Engineer: The target is the type IV pilus assembly protein PilZ from Gammaproteobacteria, and the sequence may be just one domain of it. The binder is a nanobody, numbered sequentially along its chain rather than by an antibody scheme.
Target: MSEFRKHGRKLVKCAVRLTHKEFGEIVTETRDISETGVFVSCADLVSFVAIGERIQAKLYADCDSVSETHLEVVRLSDEGVGLAFI
Starting nanobody: QVQLQESGGGLVEAGGSLRLSCLGSGLTRPFNIMGWFRQAPGKEREFVASIFWISGTTNYADSVKGRFTISRDNAKNTVYLQMSSLKPEDTAVYYCAGRWRGEESVWGQGTQVTVSS

Predicted structure:
């Protein structure tokens, strides 16, 4: 059972508020969302986070009512940050 | 040694204005992000404002939006916090912080802001 996570990503643009005790707050938007995480198109965020860093997030309206969640940086690229739900 | 030095704090009447400065020294490269935080007696330190160095993008805590403005001087590794319409609840020690990617923040020693009624 090596393919236990084959769920596709949806291209969903949602407002998101990211918070962290050392960088404060960043309001940006997702590029895509899946059952396991989100990708955030934010070059500014790429410039100061590292793989493994933990961040709190609140996703807003239009993406269903979502509550606060905890994320971990799992991927960095020039275009943004991949974040996994913890 | 990399150091941040805040200045500009003091006593001001409610409704007044104050400008804080934070000078970075000893840097071999600019921080990726700089910001202001504050801590009132008996409370945890809280985010106030930040500015990304390259893009100039700013972010603010909801409690200060429309009243405070963060800005920078690229040539000096200096950030400012212009505070207006000050309220007694803005009373706190204000800290400047700077951060490089993946590293812990560098913190200043803080400057006291006291807003009297």
């Amino acid at each position: 059972m090596s393919e236990f996570r084959k769920h596709g990503r949806k291209l969903v643009k949602c407002a998101v508020r990211l918070t962290h005790k050392e960088f404060g707050e960043i309001v940006t938007e997702t590029r895509d969302i899946s059952e396991t995480g989100v990708f955030v198109s934010c070059a500014d965020l790429v410039s100061f986070v590292a793989i493994g860093e933990r961040i709190q997030a609140k996703l807003y309206a239009d993406c269903d009512s979502v509550s606060e969640t905890h994320l971990e940086v799992v991927r960095l690229s020039d275009e943004g940050v991949g974040l996994a739900f913890i | 040694q990399v150091q941040l030095q805040e200045s500009g704090g003091g006593l001001v009447e409610a409704g007044g204005s104050l400008r804080l400065s934070c000078l970075g020294s000893g840097l071999t490269r600019p921080f990726n992000i700089m910001g202001w935080f504050r801590q009132a007696p008996g409370k945890e330190r809280e985010f106030v404002a930040s500015i990304f160095w390259i893009s100039g993008t700013t972010n603010y805590a909801d409690s200060v939006k429309g009243r405070f403005t963060i800005s920078r001087d690229n040539a000096k590794n200096t950030v400012y916090l212009q505070m207006s319409s000050l309220k007694p609840e803005d009373t706190a020690v204000y800290y400047c912080a700077g951060r490089w990617r993946g590293e812990e923040s560098v913190w200043g020693q803080g400057t006291q802001v006291t807003v009297s009624s």
Everything here is computed, not measured: a structure prediction model's score for the interface, rather than a lab assay, settles each label. The starting nanobody is our first reference, and the first variant is I33V/E104K. In the reference, the binder's I33, in CDR1, packs against the target's F48, while E104, in CDR3, only grazes the target's E22. Which direction does binding move?

Analyst: Downward, by the prediction, so the reference stays as it is. V33 still packs against F48, but K104 settles on nothing in the target. Elsewhere, binder R99 gains packing on F48 and binder N32 loses its packing on S47. Valine is slightly smaller than isoleucine, which may cost some hydrophobic contact, but the two mutations came together and the contacts don't separate them.

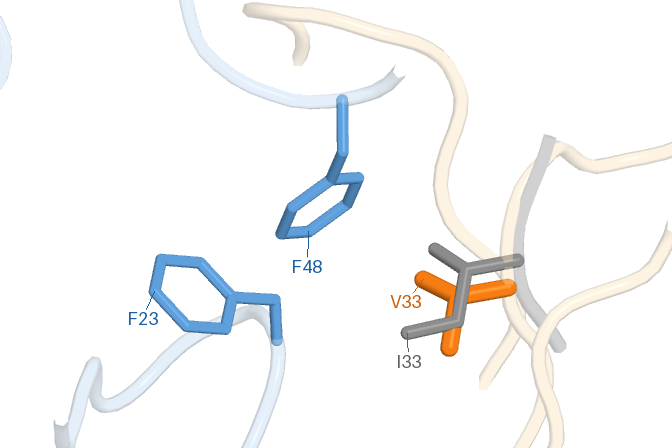
Close-up of I33V with target residues F23 and F48; the old side chain is gray, the new one orange and the target's residues blue. Dashes in these pictures mark polar contacts in a single prediction; the discussion ignores those that don't recur across predictions.

Engineer: The next variant is S55Y/G102P, on the same reference. S55, in CDR2, hydrogen-bonds to the target's D44. G102, in CDR3, pairs backbone to backbone with the target's F48. Relative to the reference, would this raise or lower binding?

Analyst: Lower it, most likely, and by a wide margin. The model finds no placement of this variant that it trusts, so there are no new contacts to read. Both mutations put a larger side chain where a small residue sat close to the target, and that bulk may be the trouble. Neither can be blamed alone.

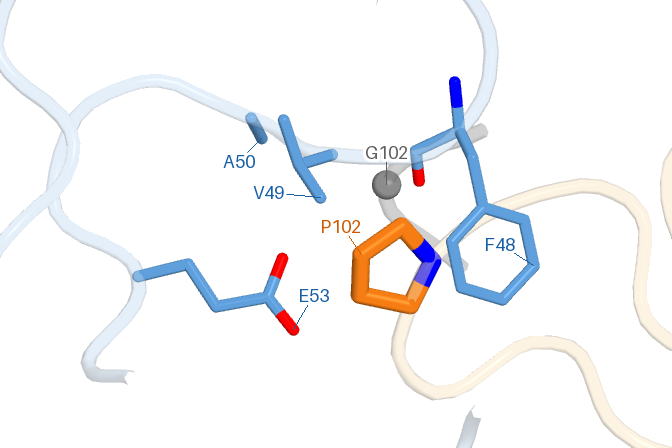
Close-up of G102P with target residues F48, V49, A50 and E53.

Engineer: Now a triple variant, F52A/R101K/E103L. F52, in CDR2, packs on the target's I26, D44 and F48. R101, in CDR3, hydrogen-bonds to the backbone of V46 and packs on S47 and F48. E103, also in CDR3, has no lasting contact. If the binder carried all three, would its binding get stronger?

Analyst: Yes, it is predicted to get stronger, and all three mutations carry forward into the new reference. A52 keeps only the packing on D44. K101 still packs on S47 and F48 but drops the bond to V46, and L103 touches nothing steadily. Binder F37 now packs on the target's F23, and binder R99 hydrogen-bonds to the backbone of F48, while N32 loses its bond to the backbone of S47. The mutated positions themselves lose contacts, so they don't explain the gain; the changes at F37 and R99 may contribute.

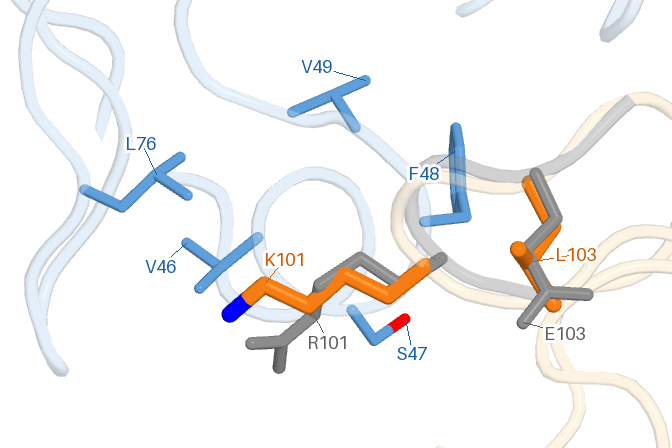
Close-up of R101K and E103L with target residues V46, S47, F48, V49 and L76.

Engineer: On that reference, consider I33L/N59G/S105K. I33 packs on F48. N59, in CDR2, packs on the target's E25 and I26 and hydrogen-bonds to the backbone of V27. S105, in CDR3, hydrogen-bonds to E22 through both its side chain and its backbone. Which way does binding go?

Analyst: Sharply downward in the prediction, so the reference holds. The modelled complex isn't reliable enough to show where the new residues land. Glycine has no side chain to replace asparagine's bond to V27, which is one likely loss, but three mutations changed at once and their shares can't be split.

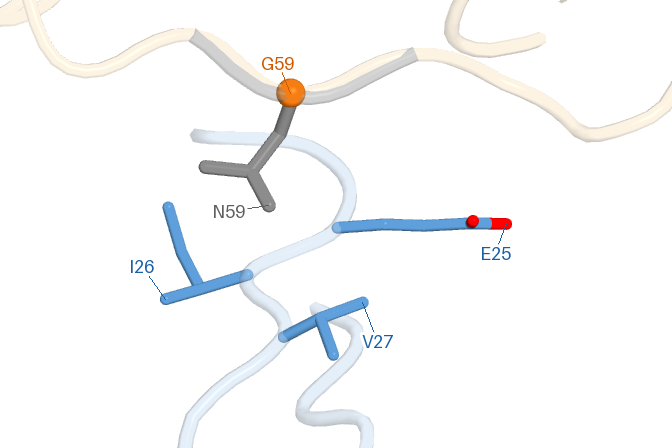
Close-up of N59G, laid onto the earlier design's pose, with target residues E25, I26 and V27.

Engineer: Next is A52M/S105T. A52 packs on D44, and S105 has the E22 hydrogen bonds just described. Would you expect this to raise or lower binding to the target?

Analyst: Lower it, most likely, and heavily. The reference is unchanged, and again the predicted pose is too uncertain to yield contacts. Threonine keeps serine's hydroxyl but adds a methyl group, which may crowd the spot beside E22. Methionine is also much larger than alanine, so the pair leaves the cause open.

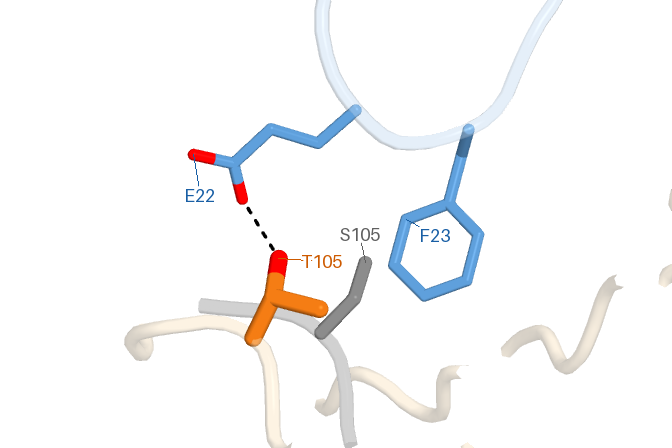
Close-up of S105T with target residues E22 and F23.

Engineer: Then N32L/G102M. N32, in CDR1, packs on the target's S47, and G102 lies lightly against F48, V49 and A50. Would binding get stronger with these two?

Analyst: No, it is predicted to weaken dramatically, and the reference stays. The model can't place the variant with confidence. Methionine puts a long side chain where glycine had none, right beside the target, so a clash is plausible. Leucine also swaps a polar group for a greasy one next to a serine, and the two effects remain tangled.

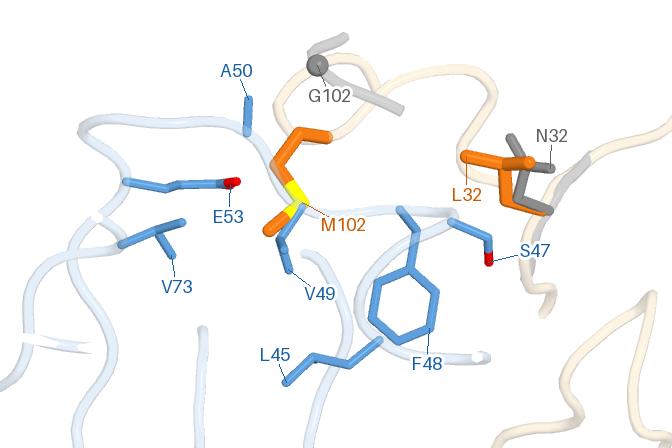
Close-up of G102M and N32L, laid onto the earlier design's pose, with target residues L45, S47, F48, V49, A50, E53 and V73.

Engineer: What about R99K/K101R? R99, in CDR3, forms a salt bridge with the target's E53, hydrogen-bonds to the backbone of F48 and packs on F23. K101 packs on S47 and F48. Which direction does binding move?

Analyst: Downward, and far, according to the prediction. The reference is kept, and no dependable contacts can be read for the variant. Both mutations preserve positive charge, so charge alone doesn't account for the drop. Arginine's larger head group can serve several partners at once, and lysine at 99 may not manage that. Arginine at 101 was present in the starting design, but its effect here isn't isolated.

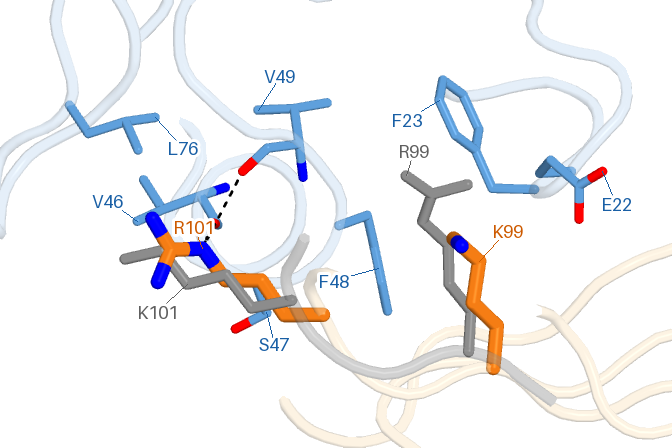
Close-up of K101R and R99K with target residues E22, F23, V46, S47, F48, V49 and L76.

Engineer: The next variant is I33V/N59H/S105D. The old residues are the ones we've met: I33 on F48, N59 on E25, I26 and the V27 backbone, and S105 on E22. Raise or lower?

Analyst: Lower, most likely, by a large amount, so nothing carries forward. The variant has no trustworthy pose. Aspartate at 105 would set a negative charge beside the target's negative E22, which plausibly repels. The other two mutations may matter as well.

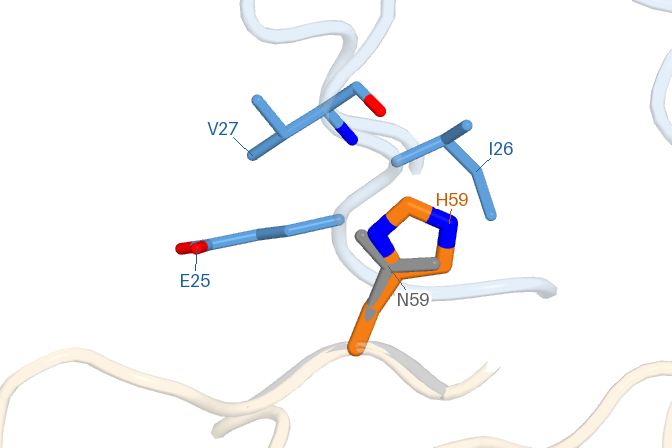
Close-up of N59H, laid onto the earlier design's pose, with target residues E25, I26 and V27.

Engineer: Now S50G/T57A, both in CDR2. S50 makes only light contact with the target's F23, E25 and I26, while T57 hydrogen-bonds to D44. If the binder carried these, would its binding get stronger?

Analyst: No, much weaker in the prediction, and the reference stands. Its new contacts can't be read with any confidence. Alanine lacks the hydroxyl that threonine has, so the bond to D44 is a likely casualty. Whether that or S50G matters more is unknown.

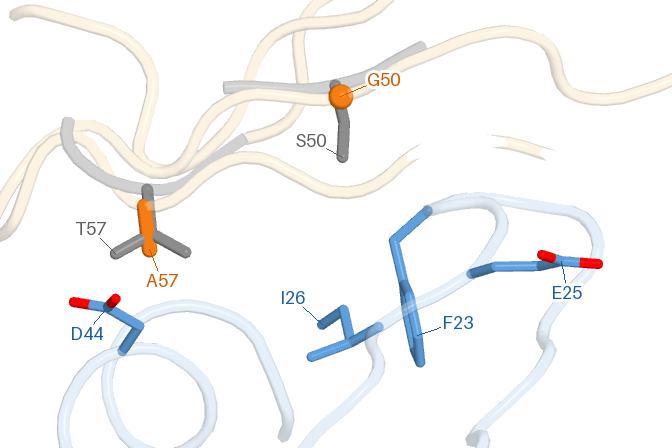
Close-up of S50G and T57A with target residues F23, E25, I26 and D44.

Engineer: Next, I33V returns with a different partner, as I33V/E104Q. I33 packs on F48, and E104 makes only slight contact with E22. Where does binding go?

Analyst: Well down, as predicted, leaving the reference in place. No clear pose emerges. Valine's smaller side chain may again fill the space by F48 less well, but that is a modest change for so large a drop, and the contacts don't explain its size.

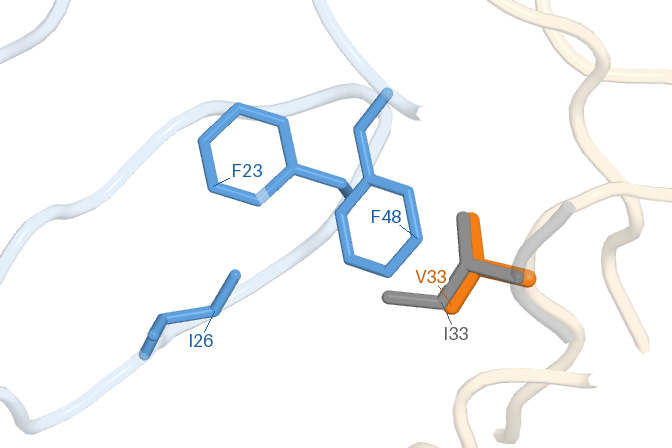
Close-up of I33V with target residues F23, I26 and F48.

Engineer: Let's take N32G/A52M. N32 packs on S47, and A52 packs on D44. Relative to the reference, would this be expected to raise or lower binding?

Analyst: Raise it, most likely, so both mutations join the reference. M52 packs on the target's I26, C42, D44 and F48, while G32 lies lightly against D44, S47 and F48. Binder I33 adds packing on F23, and binder I54 packs on D44 and bonds to it through its backbone. The cost is T57's bond to D44 and the salt bridge between binder D62 and target R17. Methionine's long, flexible hydrophobic side chain probably helps by reaching I26 and F48, though N32G came with it.

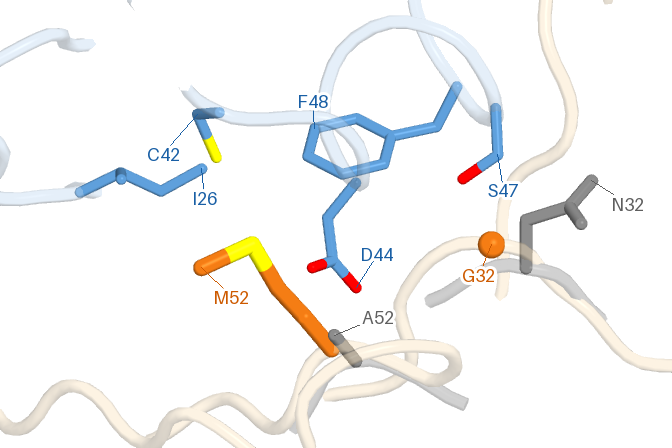
Close-up of A52M and N32G with target residues I26, C42, D44, S47 and F48.

Engineer: On the updated reference, try F31P/I54S. F31, in CDR1, has no steady contact. I54, in CDR2, packs on D44 and hydrogen-bonds to it through its backbone. Would binding get stronger?

Analyst: Yes, stronger by the prediction, and both mutations are kept. P31 still touches nothing steadily, and S54 merely skims D44. Binder F37 and W107 both gain packing on the target's E22, while R99 loses its packing on F48. Hydrophobic isoleucine may have been a poor neighbor for charged D44, but F31P could also have a share.

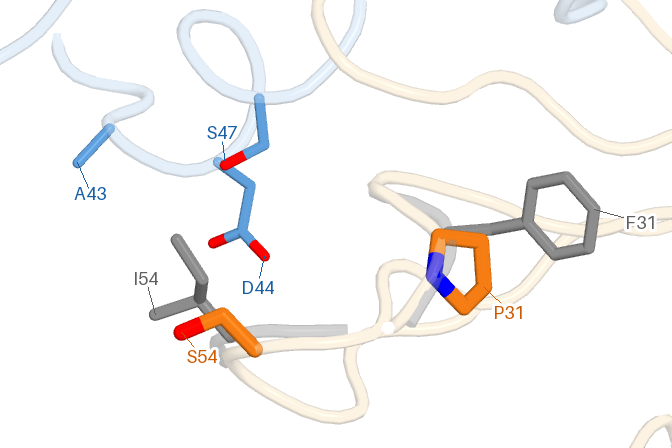
Close-up of I54S and F31P with target residues A43, D44 and S47.

Engineer: Now G32N/I33Y, which restores the original asparagine at 32. G32 lies lightly against S47 and F48, and I33 packs on F23 and F48. Which direction does binding move?

Analyst: Far downward in the prediction, so the reference remains. This time the contacts are readable. N32 packs on S47 and F48, and Y33 packs on F23 and F48 and hydrogen-bonds to the backbone of F23. R99 also regains packing on F48. Against that, M52 loses C42, and S55 loses its backbone bond to D44. Tyrosine's bulk may disturb its neighbors, but the contacts alone don't account for so steep a fall.

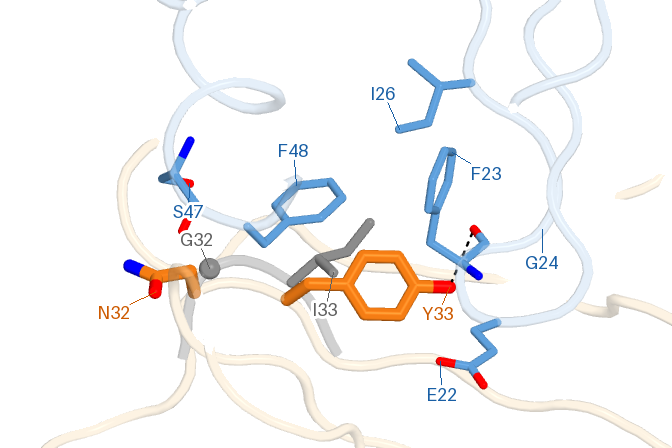
Close-up of I33Y and G32N with target residues E22, F23, G24, I26, S47 and F48.

Engineer: Next comes I33G/S55F. I33 packs on F23 and F48, and S55 hydrogen-bonds to D44 through both side chain and backbone. Raise or lower?

Analyst: Lower, most likely, and severely. The reference doesn't change, and the model offers no solid pose. Glycine removes the hydrophobic side chain facing two phenylalanines, and phenylalanine at 55 has no hydroxyl to offer D44. Either loss could hurt, and the variant doesn't say which dominates.

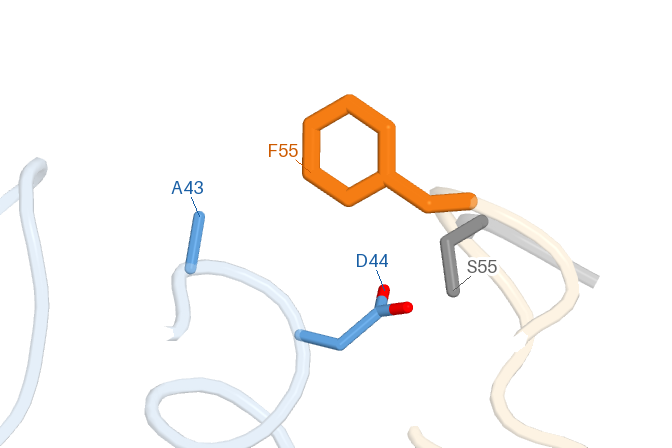
Close-up of S55F with target residues A43 and D44.

Engineer: Then S54G/L103I. S54 only brushes D44, and L103, in CDR3, has no steady contact. Would the binder hold on more tightly?

Analyst: No, binding is predicted to stay about the same, and the reference is retained. G54 brushes D44 much as serine did, while I103 now packs on the target's A50 and E53. That added packing brings no visible benefit, perhaps because it sits at the margin of the interface.

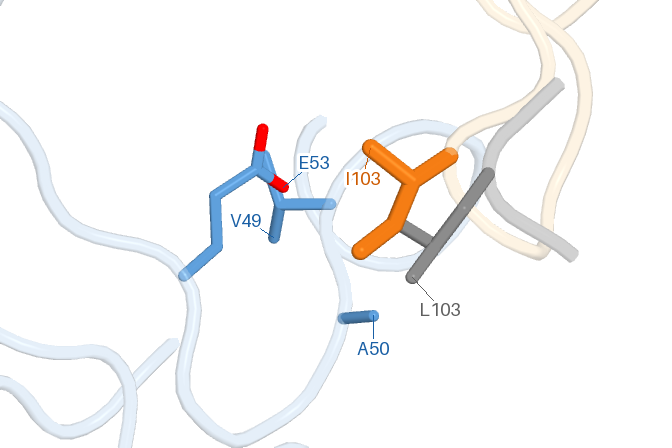
Close-up of L103I with target residues V49, A50 and E53.

Engineer: And S55Y/R99V? S55 has its two kinds of bond to D44. R99 forms the salt bridge with E53, hydrogen-bonds to the backbone of F48 and packs on E22 and F23. Which way does binding move?

Analyst: Steeply downward, by the prediction, and the reference stays. No contacts can be read reliably. Valine has no charge, so it can't form the salt bridge with E53, a likely part of the loss. S55Y changed alongside it, so the blame is shared.

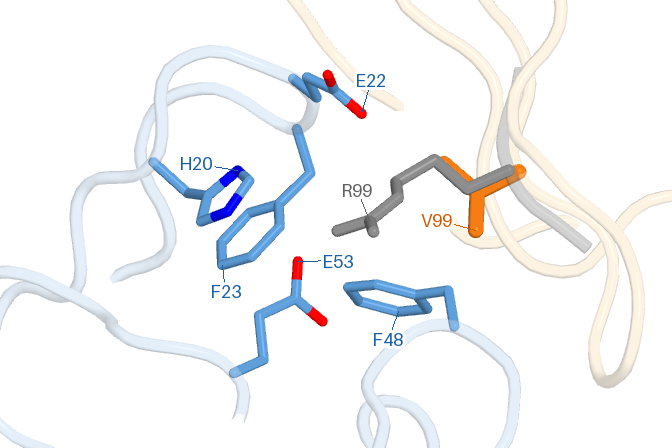
Close-up of R99V, laid onto the earlier design's pose, with target residues H20, E22, F23, F48 and E53.

Engineer: Which design ends up best, and what does this target want from a binder?

Analyst: The best is the reference after F31P/I54S, predicted to bind far better than the start. It carries F31P, N32G, F52M, I54S, R101K and E103L.
Best design: QVQLQESGGGLVEAGGSLRLSCLGSGLTRPPGIMGWFRQAPGKEREFVASIMWSSGTTNYADSVKGRFTISRDNAKNTVYLQMSSLKPEDTAVYYCAGRWKGLESVWGQGTQVTVSS

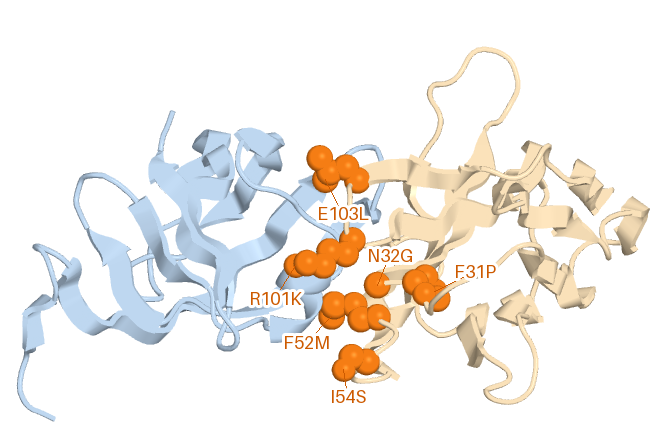
The whole final complex, with the target pale blue, the binder pale orange and the side chains that differ from the start as orange spheres.

The predictions favor a hydrophobic core with polar anchors around it. I33 faces F23 and F48, and every variant that replaced it fell, though always with a partner mutation; a medium-sized hydrophobic looks safest there. At 52, methionine reaches I26 and F48 in the best design, yet it failed alongside S105T, so its surroundings matter. F37, F47 and W107 add aromatic packing around F23, G24, E25 and E22, but were never varied.

For the anchors, the predictions favor keeping arginine at 99, for E53 and the F48 backbone; neither lysine nor valine held up in its pair. They favor small, polar serine at 55 beside D44, and serine at 105 beside E22, where lysine, threonine and aspartate all came with large drops. Asparagine at 59 suits the V27 backbone, and glycine at 102 suits a tight spot by F48. At 101, lysine serves well by V46 and S47.

What to avoid is bulk at 55 and 102, and probably a hydrophobic side chain at 54 against D44, where serine and glycine look interchangeable. More contact isn't automatically better either: I33Y gained a bond and L103I gained packing, and neither variant improved. Most mutations came in groups, so these are leads, and whether any of these designs truly binds is unknown.